Editing a nanobody against a Gordonia dehydratase

The starting design was a 119-residue nanobody that sat against a helical face of its target, a putative pterin-4-alpha-carbinolamine dehydratase from Gordonia, with its CDR3 loop reaching a neighbouring strand. All structures and outcomes here came from a prediction model, and real binding may differ.

Target sequence: MMGDGSSTAGWTATPGGLVARFRTRTMVRGLEFVTRVVAAAEAANHHPDIDFRYGSVVLTLITHDAGDEITELDHRLAREISTIASGLDLLS

Starting nanobody: QVKLQESGGGLVQPGESLTLSCAVSVRVSSNFILGWYRQAPGKQREMVASILSNGVALYLDSVKGRFTVSRDNTKNTVKLQMNSLKPEDTAIYYCNALEFRSSRVYLYWGQGTQVTVSS

Predicted starting complex, target first:
């Protein structure tokens, strides 16, 4: 079993899903981040809603097939996305 | 509606090269990221290479130095040069586009082209 990895740290549970905001600062960093997030979503066959702005990205994870509830699929992908963000120095 | 059509797949021997090409049915502009994913039997689909409008390319670690992605916005094409092919590169290769529009990201796929590397 893992240590206390808080891969969901920085994600907030809301009625609309598990939500996180990533400050990317530049367009190019945002494009790379989203490209890698999409790659992870394809590998997991589970996709976030992506709100892409200059300098920031907001991601929302929810499982529609479970009646629009937050499930382990959402938490697992959130942890992977946090790992991607860490590798790109985007965690704040 | 964005349509993607791959070509260039086939059967090759280890160490040989192939070039995959993908035609995009619309004008590709700075709001598109183009690239290639692959899926081998029993495995998940994985990003192989993606290229931004400014020419910055992202690669799967296992293909770096062997594969090169390029795009031609005049011809609305993206290409994948695959050198030093290995049996583990055997997969269906999919052309892929991400379109950034109105703060949303739209994902498009081609039908796929088979690449088989065998001795």
């Amino acid at each position: 079993m893992m240590g206390d990895g808080s891969s969901t740290a920085g994600w907030t549970a809301t009625p609309g899903g598990l939500v996180a905001r990533f400050r990317t600062r530049t367009m190019v960093r945002g494009l790379e981040f989203v490209t890698r997030v999409v790659a992870a979503a394809e590998a997991a066959n589970h996709h976030p809603d992506i709100d892409f702005r200059y300098g920031s990205v907001v991601l929302t994870l929810i499982t529609h097939d479970a009646g629009d509830e937050i499930t382990e699929l959402d938490h697992r992908l959130a942890r992977e996305i946090s790992t991607i963000a860490s590798g790109l120095d985007l965690l704040s | 509606q964005v349509k993607l059509q791959e070509s260039g797949g086939g059967l090759v021997q280890p160490g040989e090269s192939l070039t995959l090409s993908c035609a995009v049915s619309v004008r590709v502009s700075s709001n598109f990221i183009l690239g290639w994913y692959r899926q081998a039997p029993g495995k998940q689909r994985e990003m192989v290479a993606s290229i931004l409008s400014n020419g910055v390319a992202l690669y799967l670690d296992s293909v770096k130095g062997r594969f090169t992605v390029s795009r031609d916005n005049t011809k609305n094409t993206v290409k994948l040069q695959m050198n030093s092919l290995k049996p583990e590169d055997t997969a269906i290769y999919y052309c892929n586009a991400l379109e950034f529009r109105s703060s949303r990201v739209y994902l498009y796929w081609g039908q796929g082209t088979q690449v088989t590397v065998s001795s």

Residues are numbered sequentially along each chain, without an antibody numbering scheme. The nanobody's CDR1 and CDR2 covered the target's Leu31, Glu32 and Thr35, while its framework leaned on Ala39, Glu42 and Ala43. CDR3 spanned the target's Val34 and Val38 and the strand residues Ile50 and Phe52. Every edit was to the nanobody, and each variant was compared with the parent sequence, the best design up to that point.

The first variant was Leu98Ile, in CDR3, where leucine packed against the target's Thr35 and Val38. Predicted affinity fell. Isoleucine kept only Val38, and the loop's backbone hydrogen bond to the target's Phe52 disappeared. Branching closer to the backbone may have unsettled CDR3 in this pose.

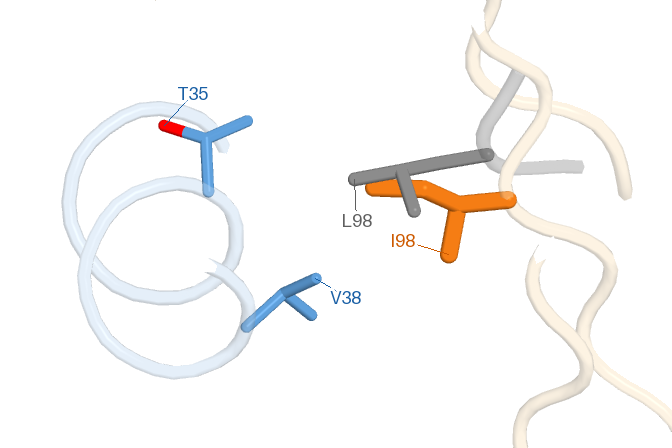
Leu98Ile beside the target's Thr35 and Val38, with the old side chain in gray, the new one in orange and target residues in blue. These views use one predicted model apiece and draw its polar contacts as dashes; the discussion ignores those that don't recur across predictions.

Next, Leu58Phe in CDR2 was paired with Val105Ala in CDR3. Leu58 had rested on the target's Glu32 and Thr35, and Val105 on Val34 and Ile50. The variant scored far below the parent sequence, and the model could not place it reliably. Either the bulky ring or the shortened side chain could have been responsible.

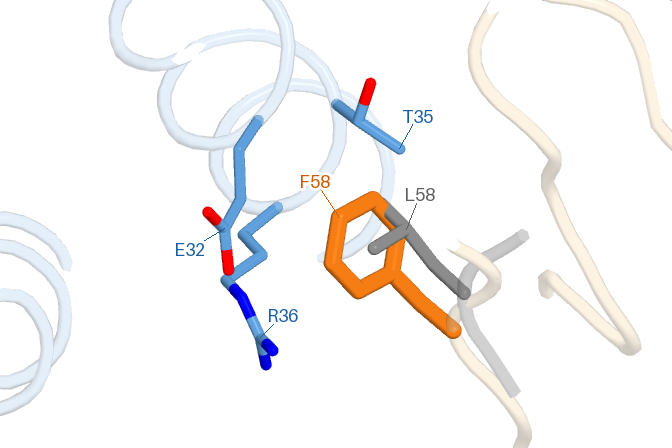
Leu58Phe near the target's Glu32, Thr35 and Arg36.

Ser50Asp and Arg104Ile changed two lightly engaged residues: CDR2's Ser50 grazed the target's Thr35, and CDR3's Arg104 brushed its Ile50. The pair was predicted to weaken binding greatly, and no dependable pose emerged. Both edits made the nanobody more negative, perhaps a poor match for a site with several acidic residues.

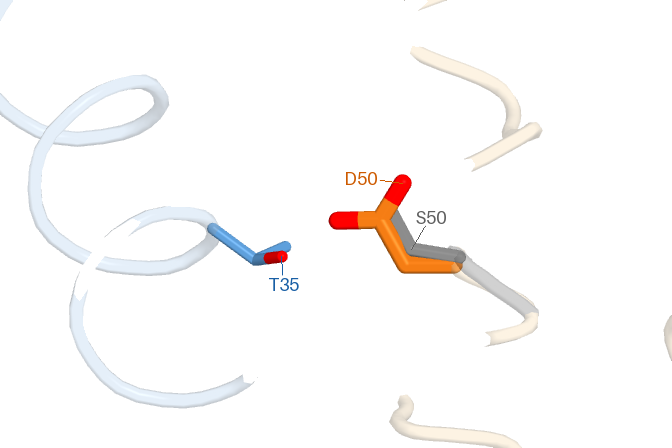
Ser50Asp by the target's Thr35, with the variant overlaid on the earlier pose.

Leu58Ala, on its own, trimmed the side chain lying against the target's Glu32 and Thr35. The modelled interaction got much weaker. The nanobody shifted, putting alanine against Leu31 and Glu32 and giving up framework contacts with Glu42 and Ala43. Leucine's bulk had probably helped seat it.

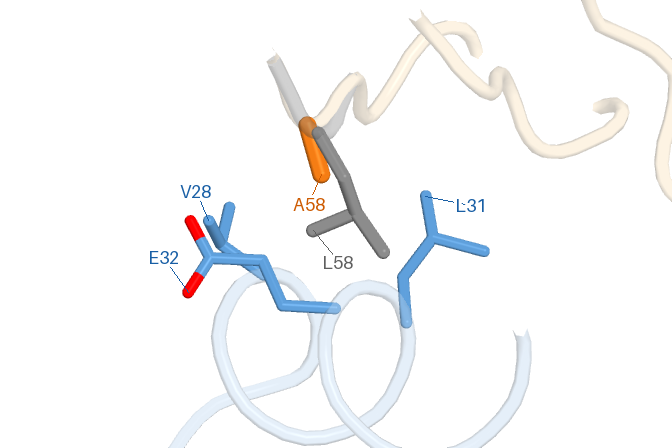
Leu58Ala near the target's Val28, Leu31 and Glu32, with the old binder overlaid on the new pose.

Ser103Ile and Leu107Asn came together in CDR3. Ser103 had made the backbone hydrogen bond to the target's Phe52, and Leu107 had packed on Val38. Predicted affinity rose, and this became the parent sequence. Ile103 lay along the target's Asp49, Ile50 and Asp51, its backbone now bonded to Ile50, while Asn107 hydrogen-bonded to Glu42.

The whole nanobody moved as well. Framework contacts with Ala39 and Ala43 gave way to packing by CDR1 and CDR2 on the target's Met27, Leu31 and Phe52, and the nanobody's Arg104 now formed a salt bridge with Asp49. Isoleucine favors an extended backbone and may have suited pairing with the strand, although neither edit was tested alone.

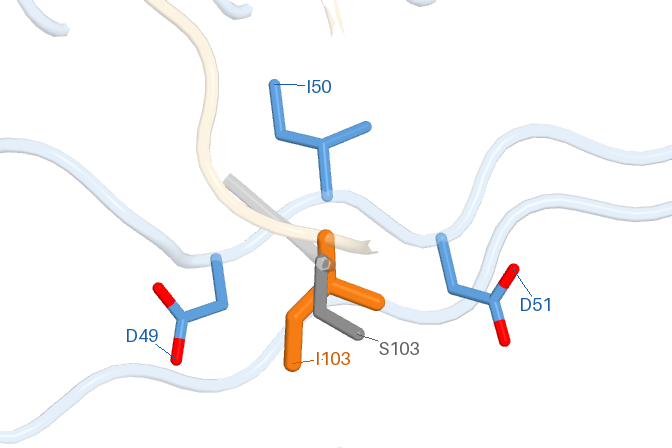
Ser103Ile along the target's Asp49, Ile50 and Asp51, with the old binder overlaid on the new pose.

In the new pose, Leu58 touched the target's Leu31 and Glu32, and Leu98 touched Val38. A variant combining Leu58Ala with Leu98Ile was expected to be a weaker binder. Both replacements kept the same partners, so the cost may have lain in how little surface alanine could bury.

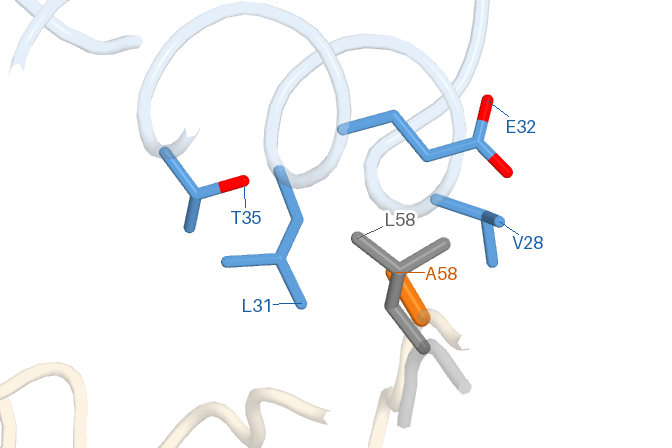
Leu58Ala among the target's Val28, Leu31, Glu32 and Thr35.

Leu58Phe was then combined with Arg104Ile, changing the contact with the target's Leu31 and Glu32 and the residue paired with Asp49. Predicted affinity dropped steeply, with no trustworthy pose to inspect. Isoleucine cannot form a salt bridge, and phenylalanine may have crowded the helix, but their effects could not be separated.

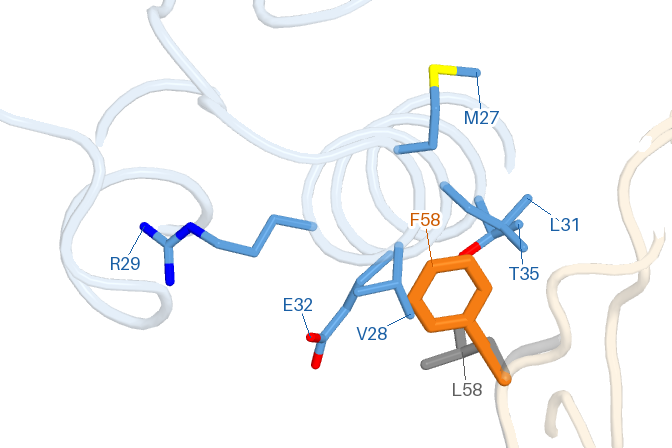
Leu58Phe near the target's Val28, Leu31, Glu32 and Thr35, with the variant overlaid on the earlier pose.

Leu98Ile and Val105Ile altered the CDR3 residues packing on the target's Val38 and Ile50, respectively. The variant scored about level with the parent sequence and was not kept. Ile98 stayed on Val38, Ile105 reached both Val38 and Ile50, and the framework's Trp109 gained a hydrogen bond to Glu42. Extra contacts did not automatically bring a predicted gain.

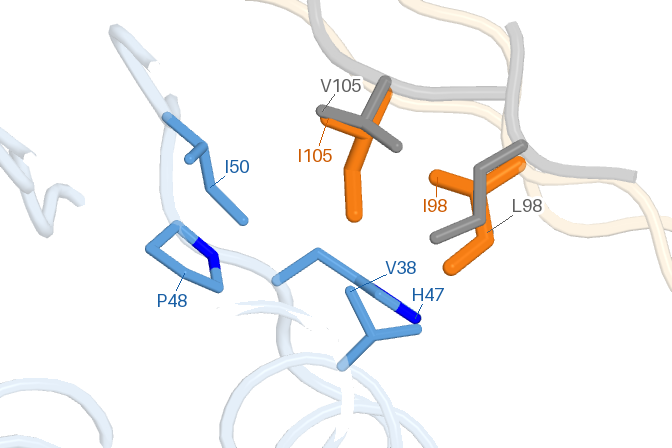
Val105Ile and Leu98Ile with the target's Val38, His47, Pro48 and Ile50.

Leu58Ala was next tried alone in this pose, again shortening the side chain on the target's Leu31 and Glu32. It was predicted to weaken binding. Alanine still touched both, suggesting that a methyl group could reach this patch without covering it adequately.

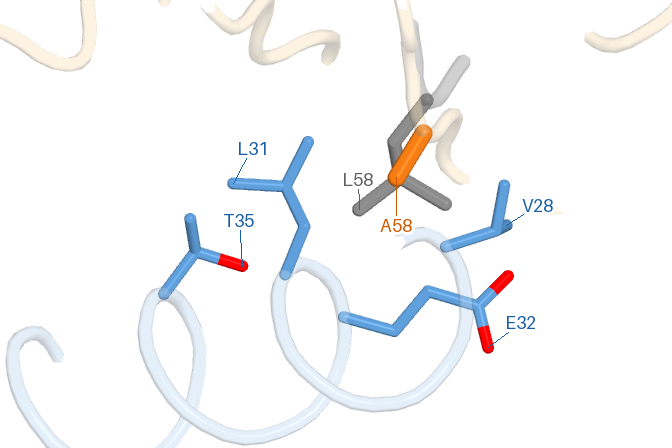
Leu58Ala facing the target's Val28, Leu31, Glu32 and Thr35.

Phe100Met and Arg104Tyr replaced the CDR3 ring resting on the target's Ile50 and Phe52 and the arginine paired with Asp49. The modelled interaction got far weaker, and its geometry was uncertain. Exchanging a rigid ring for a flexible chain and removing a positive charge were both plausible causes.

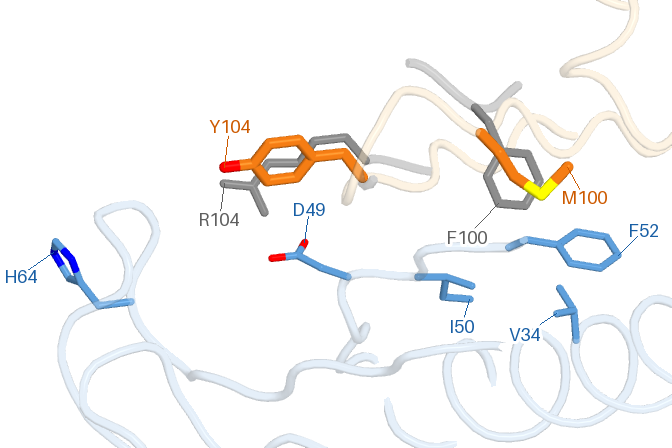
Phe100Met and Arg104Tyr near the target's Val34, Asp49, Ile50, Phe52 and His64.

Val105Ile, by itself, added one carbon to the side chain touching the target's Ile50. It scored far below the parent sequence, and the model found no convincing placement. Since the same edit had been tolerated alongside Leu98Ile, the room available at 105 may have depended on the shape of residue 98.

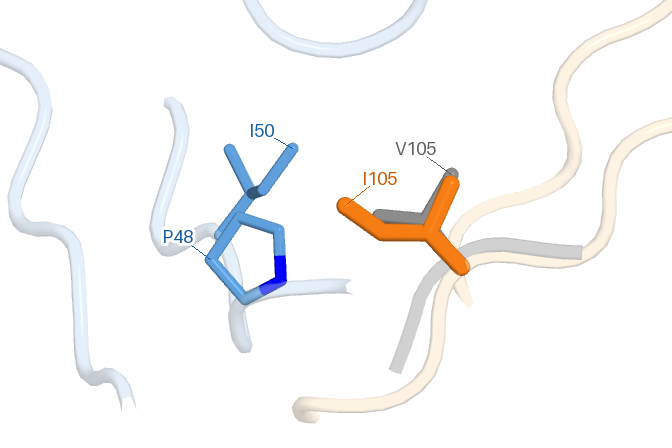
Val105Ile by the target's Pro48 and Ile50, with the variant overlaid on the earlier pose.

Arg104Lys exchanged one positive residue for another at the salt bridge with the target's Asp49. Predicted affinity fell sharply. Lysine still made the bridge, so the contacts did not explain the loss. Arginine's longer reach and flat guanidinium group, which can donate several hydrogen bonds, may have mattered beyond its charge.

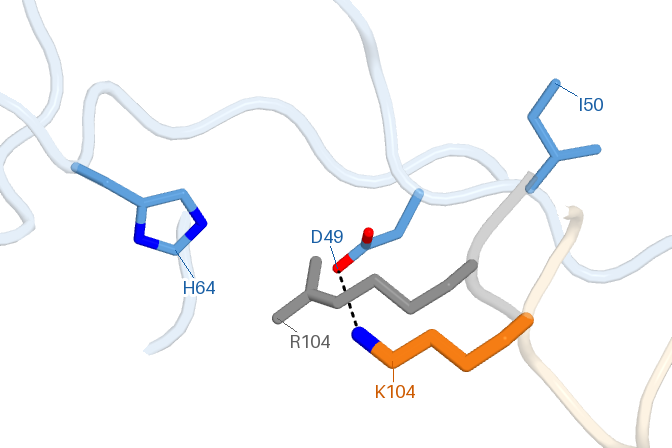
Arg104Lys beside the target's Asp49, Ile50 and His64.

Leu58Ile and Leu98Ile reshaped two side chains without changing their size, one on the target's Leu31 and Glu32, the other on Val38. Together they were predicted to strengthen binding, and both entered the parent sequence. The isoleucines kept those partners, while the nanobody's Asn107 gained Val38 and its Trp109 packed against and hydrogen-bonded to Glu42. A subtly better fit along the helix seemed likely, though the credit belonged to the pair.

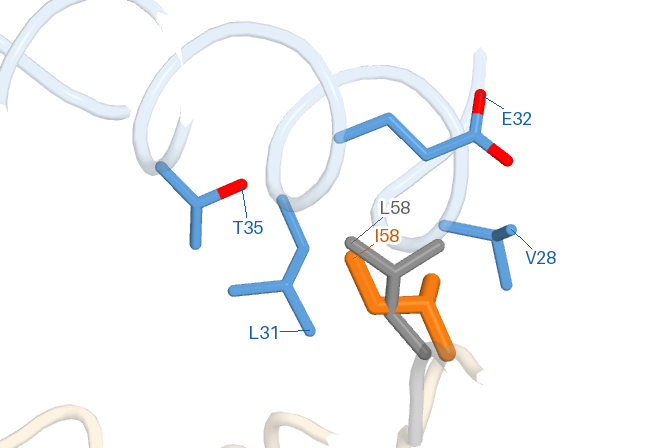
Leu58Ile among the target's Val28, Leu31, Glu32 and Thr35.

Val105Ala then cut back the side chain on the target's Ile50. Predicted affinity was essentially unchanged, and valine stayed. Alanine only skimmed Ile50, but the nanobody's Phe100 picked up Val34, possibly compensating. Bulk at 105 appeared dispensable in this setting.

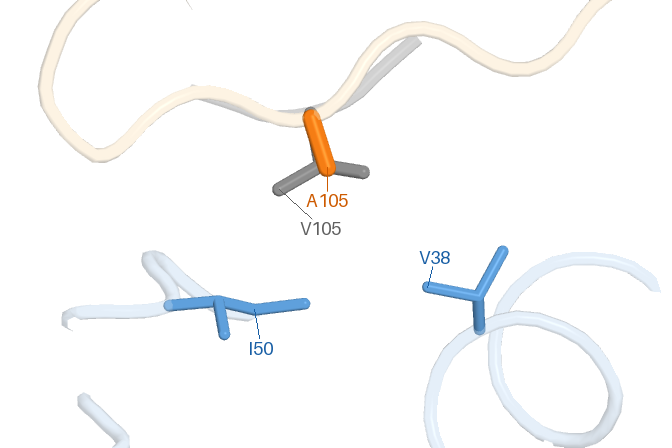
Val105Ala near the target's Val38 and Ile50.

Ile58Ala was paired with Asn107Leu. Ile58 had covered the target's Leu31 and Glu32, while Asn107 had touched Val38 and hydrogen-bonded to Glu42. The result was expected to be a weaker binder. Alanine kept its partners, but leucine held only Val38, and new framework contacts with Thr35 and Ala39 did not make up the difference. Alanine at 58 had been costly before, so Leu107 was not necessarily to blame.

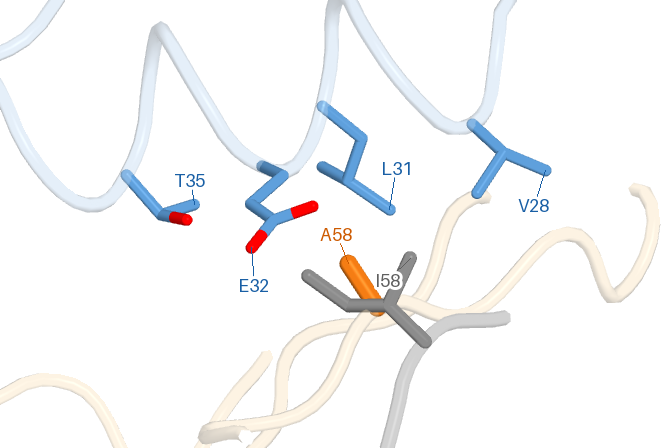
Ile58Ala with the target's Val28, Leu31, Glu32 and Thr35.

Ile33Leu in CDR1 and Phe100Leu in CDR3 changed residues that shared the target's Phe52, with Ile33 also touching Leu31 and Phe100 touching Ile50. This variant scored far below the parent sequence. Leu33 retained only Leu31 and Leu100 only Phe52, and the nanobody's Ile103 lost its backbone bond to Ile50. The original hydrophobic cluster had probably helped hold CDR3 against the strand.

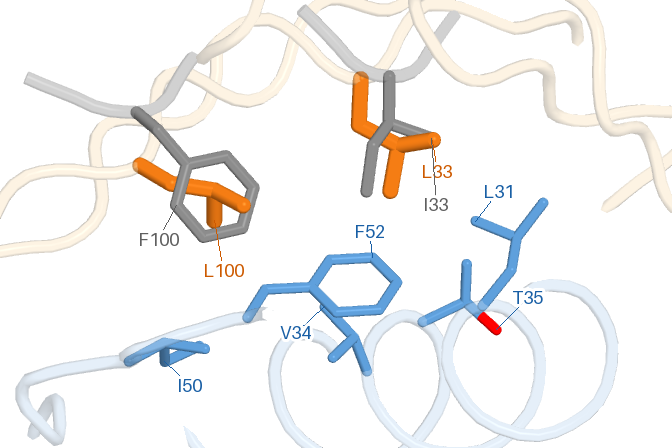
Ile33Leu and Phe100Leu around the target's Leu31, Val34, Thr35, Ile50 and Phe52.

Asn107Val put a nonpolar residue where asparagine had touched the target's Val38 and hydrogen-bonded to Glu42. The modelled interaction got stronger, and valine joined the parent sequence. It packed against both residues, while the nanobody's Trp109 lost its packing on Glu42 but kept its hydrogen bond. With that polar partner still present, a compact greasy side chain probably suited Val38 and the carbon portion of the glutamate better.

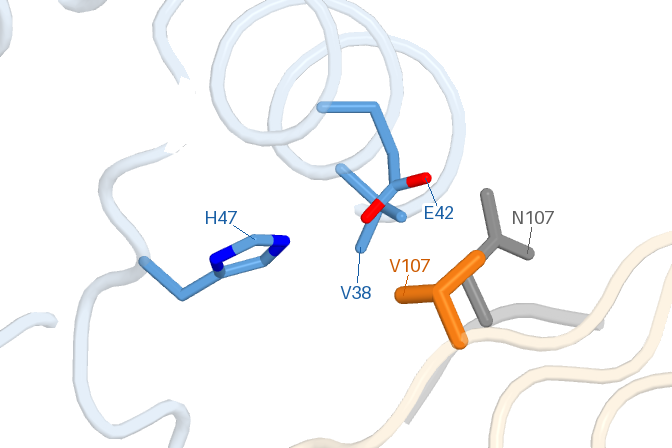
Asn107Val beside the target's Val38, Glu42 and His47.

Leu52Phe enlarged a CDR2 residue nestled among the target's Met27, Leu31 and Phe52. It was predicted to weaken binding severely. The new ring touched Glu32 instead, and the nanobody shifted, regaining framework contacts with Ala39 and Ala43 while its Ile33, Ser50 and Val56 lost hydrophobic partners. The ring was probably too large for the space leucine had filled.

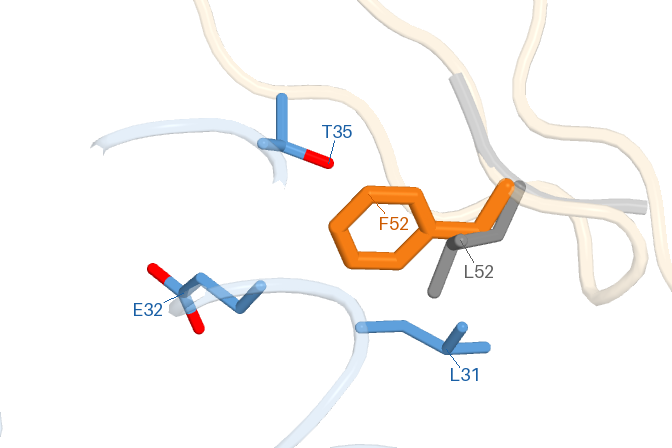
Leu52Phe near the target's Leu31, Glu32 and Thr35, with the old binder overlaid on the new pose.

Val56Ala and Ile103Arg changed a CDR2 residue on the target's Met27 and Val28 and the CDR3 residue lying along Asp49, Ile50 and Asp51. Predicted affinity fell. Alanine made only glancing contact with Val28 and Leu31. Arginine kept the backbone bond and packing on Ile50 and Asp51, but lost Asp49 and formed no salt bridge with either aspartate. Reduced packing at either position could have accounted for the decline.

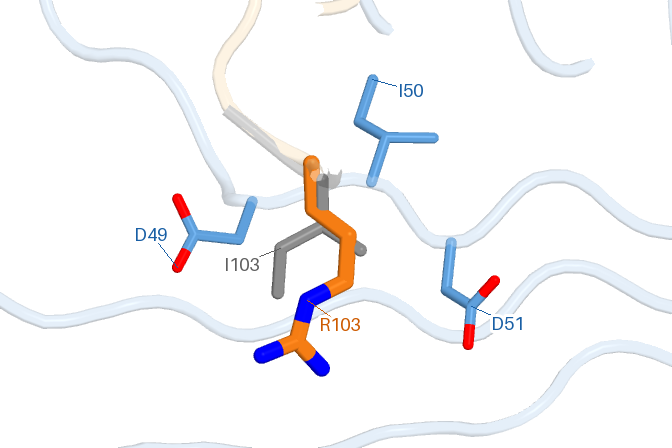
Ile103Arg along the target's Asp49, Ile50 and Asp51.

The best design overall was therefore the Asn107Val variant, which differed from the start by Leu58Ile, Leu98Ile, Ser103Ile and Leu107Val. It scored far above the starting design, and the model was confident in its interface.

Final nanobody: QVKLQESGGGLVQPGESLTLSCAVSVRVSSNFILGWYRQAPGKQREMVASILSNGVAIYLDSVKGRFTVSRDNTKNTVKLQMNSLKPEDTAIYYCNAIEFRSIRVYVYWGQGTQVTVSS

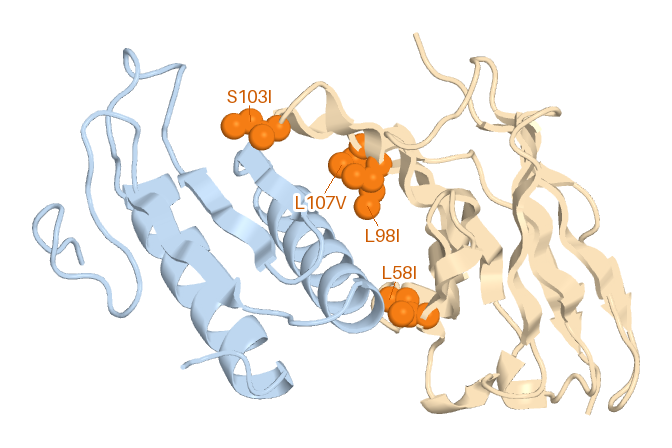
The final complex, with the target in pale blue, the binder in pale orange and side chains that differ from the start as orange spheres.

The predictions favored a binder that gripped both the target's helical face and the strand beside it. On the helical side, that meant medium-sized aliphatic residues: the nanobody's Ile33, Leu52, Val56 and Ile58 over the target's Met27, Val28, Leu31 and Glu32, then Ile98 and Val107 on Val38, with Trp109 hydrogen-bonding to Glu42. At the strand, the favored arrangement had the ring of the nanobody's Phe100 on the target's Ile50 and Phe52, Ile103 pairing its backbone with Ile50, and arginine specifically at 104, facing Asp49.

The predictions argued against alanine at the nanobody's position 58, phenylalanine at 52 and even lysine at 104. Phenylalanine at 58 and replacements for Phe100 also fared badly, though only ever alongside other edits. Position 105 tolerated alanine in the later design, while isoleucine at 98 or 105 depended on the surrounding sequence. Throughout, the model seemed to reward side chains of the right shape more than additional contacts.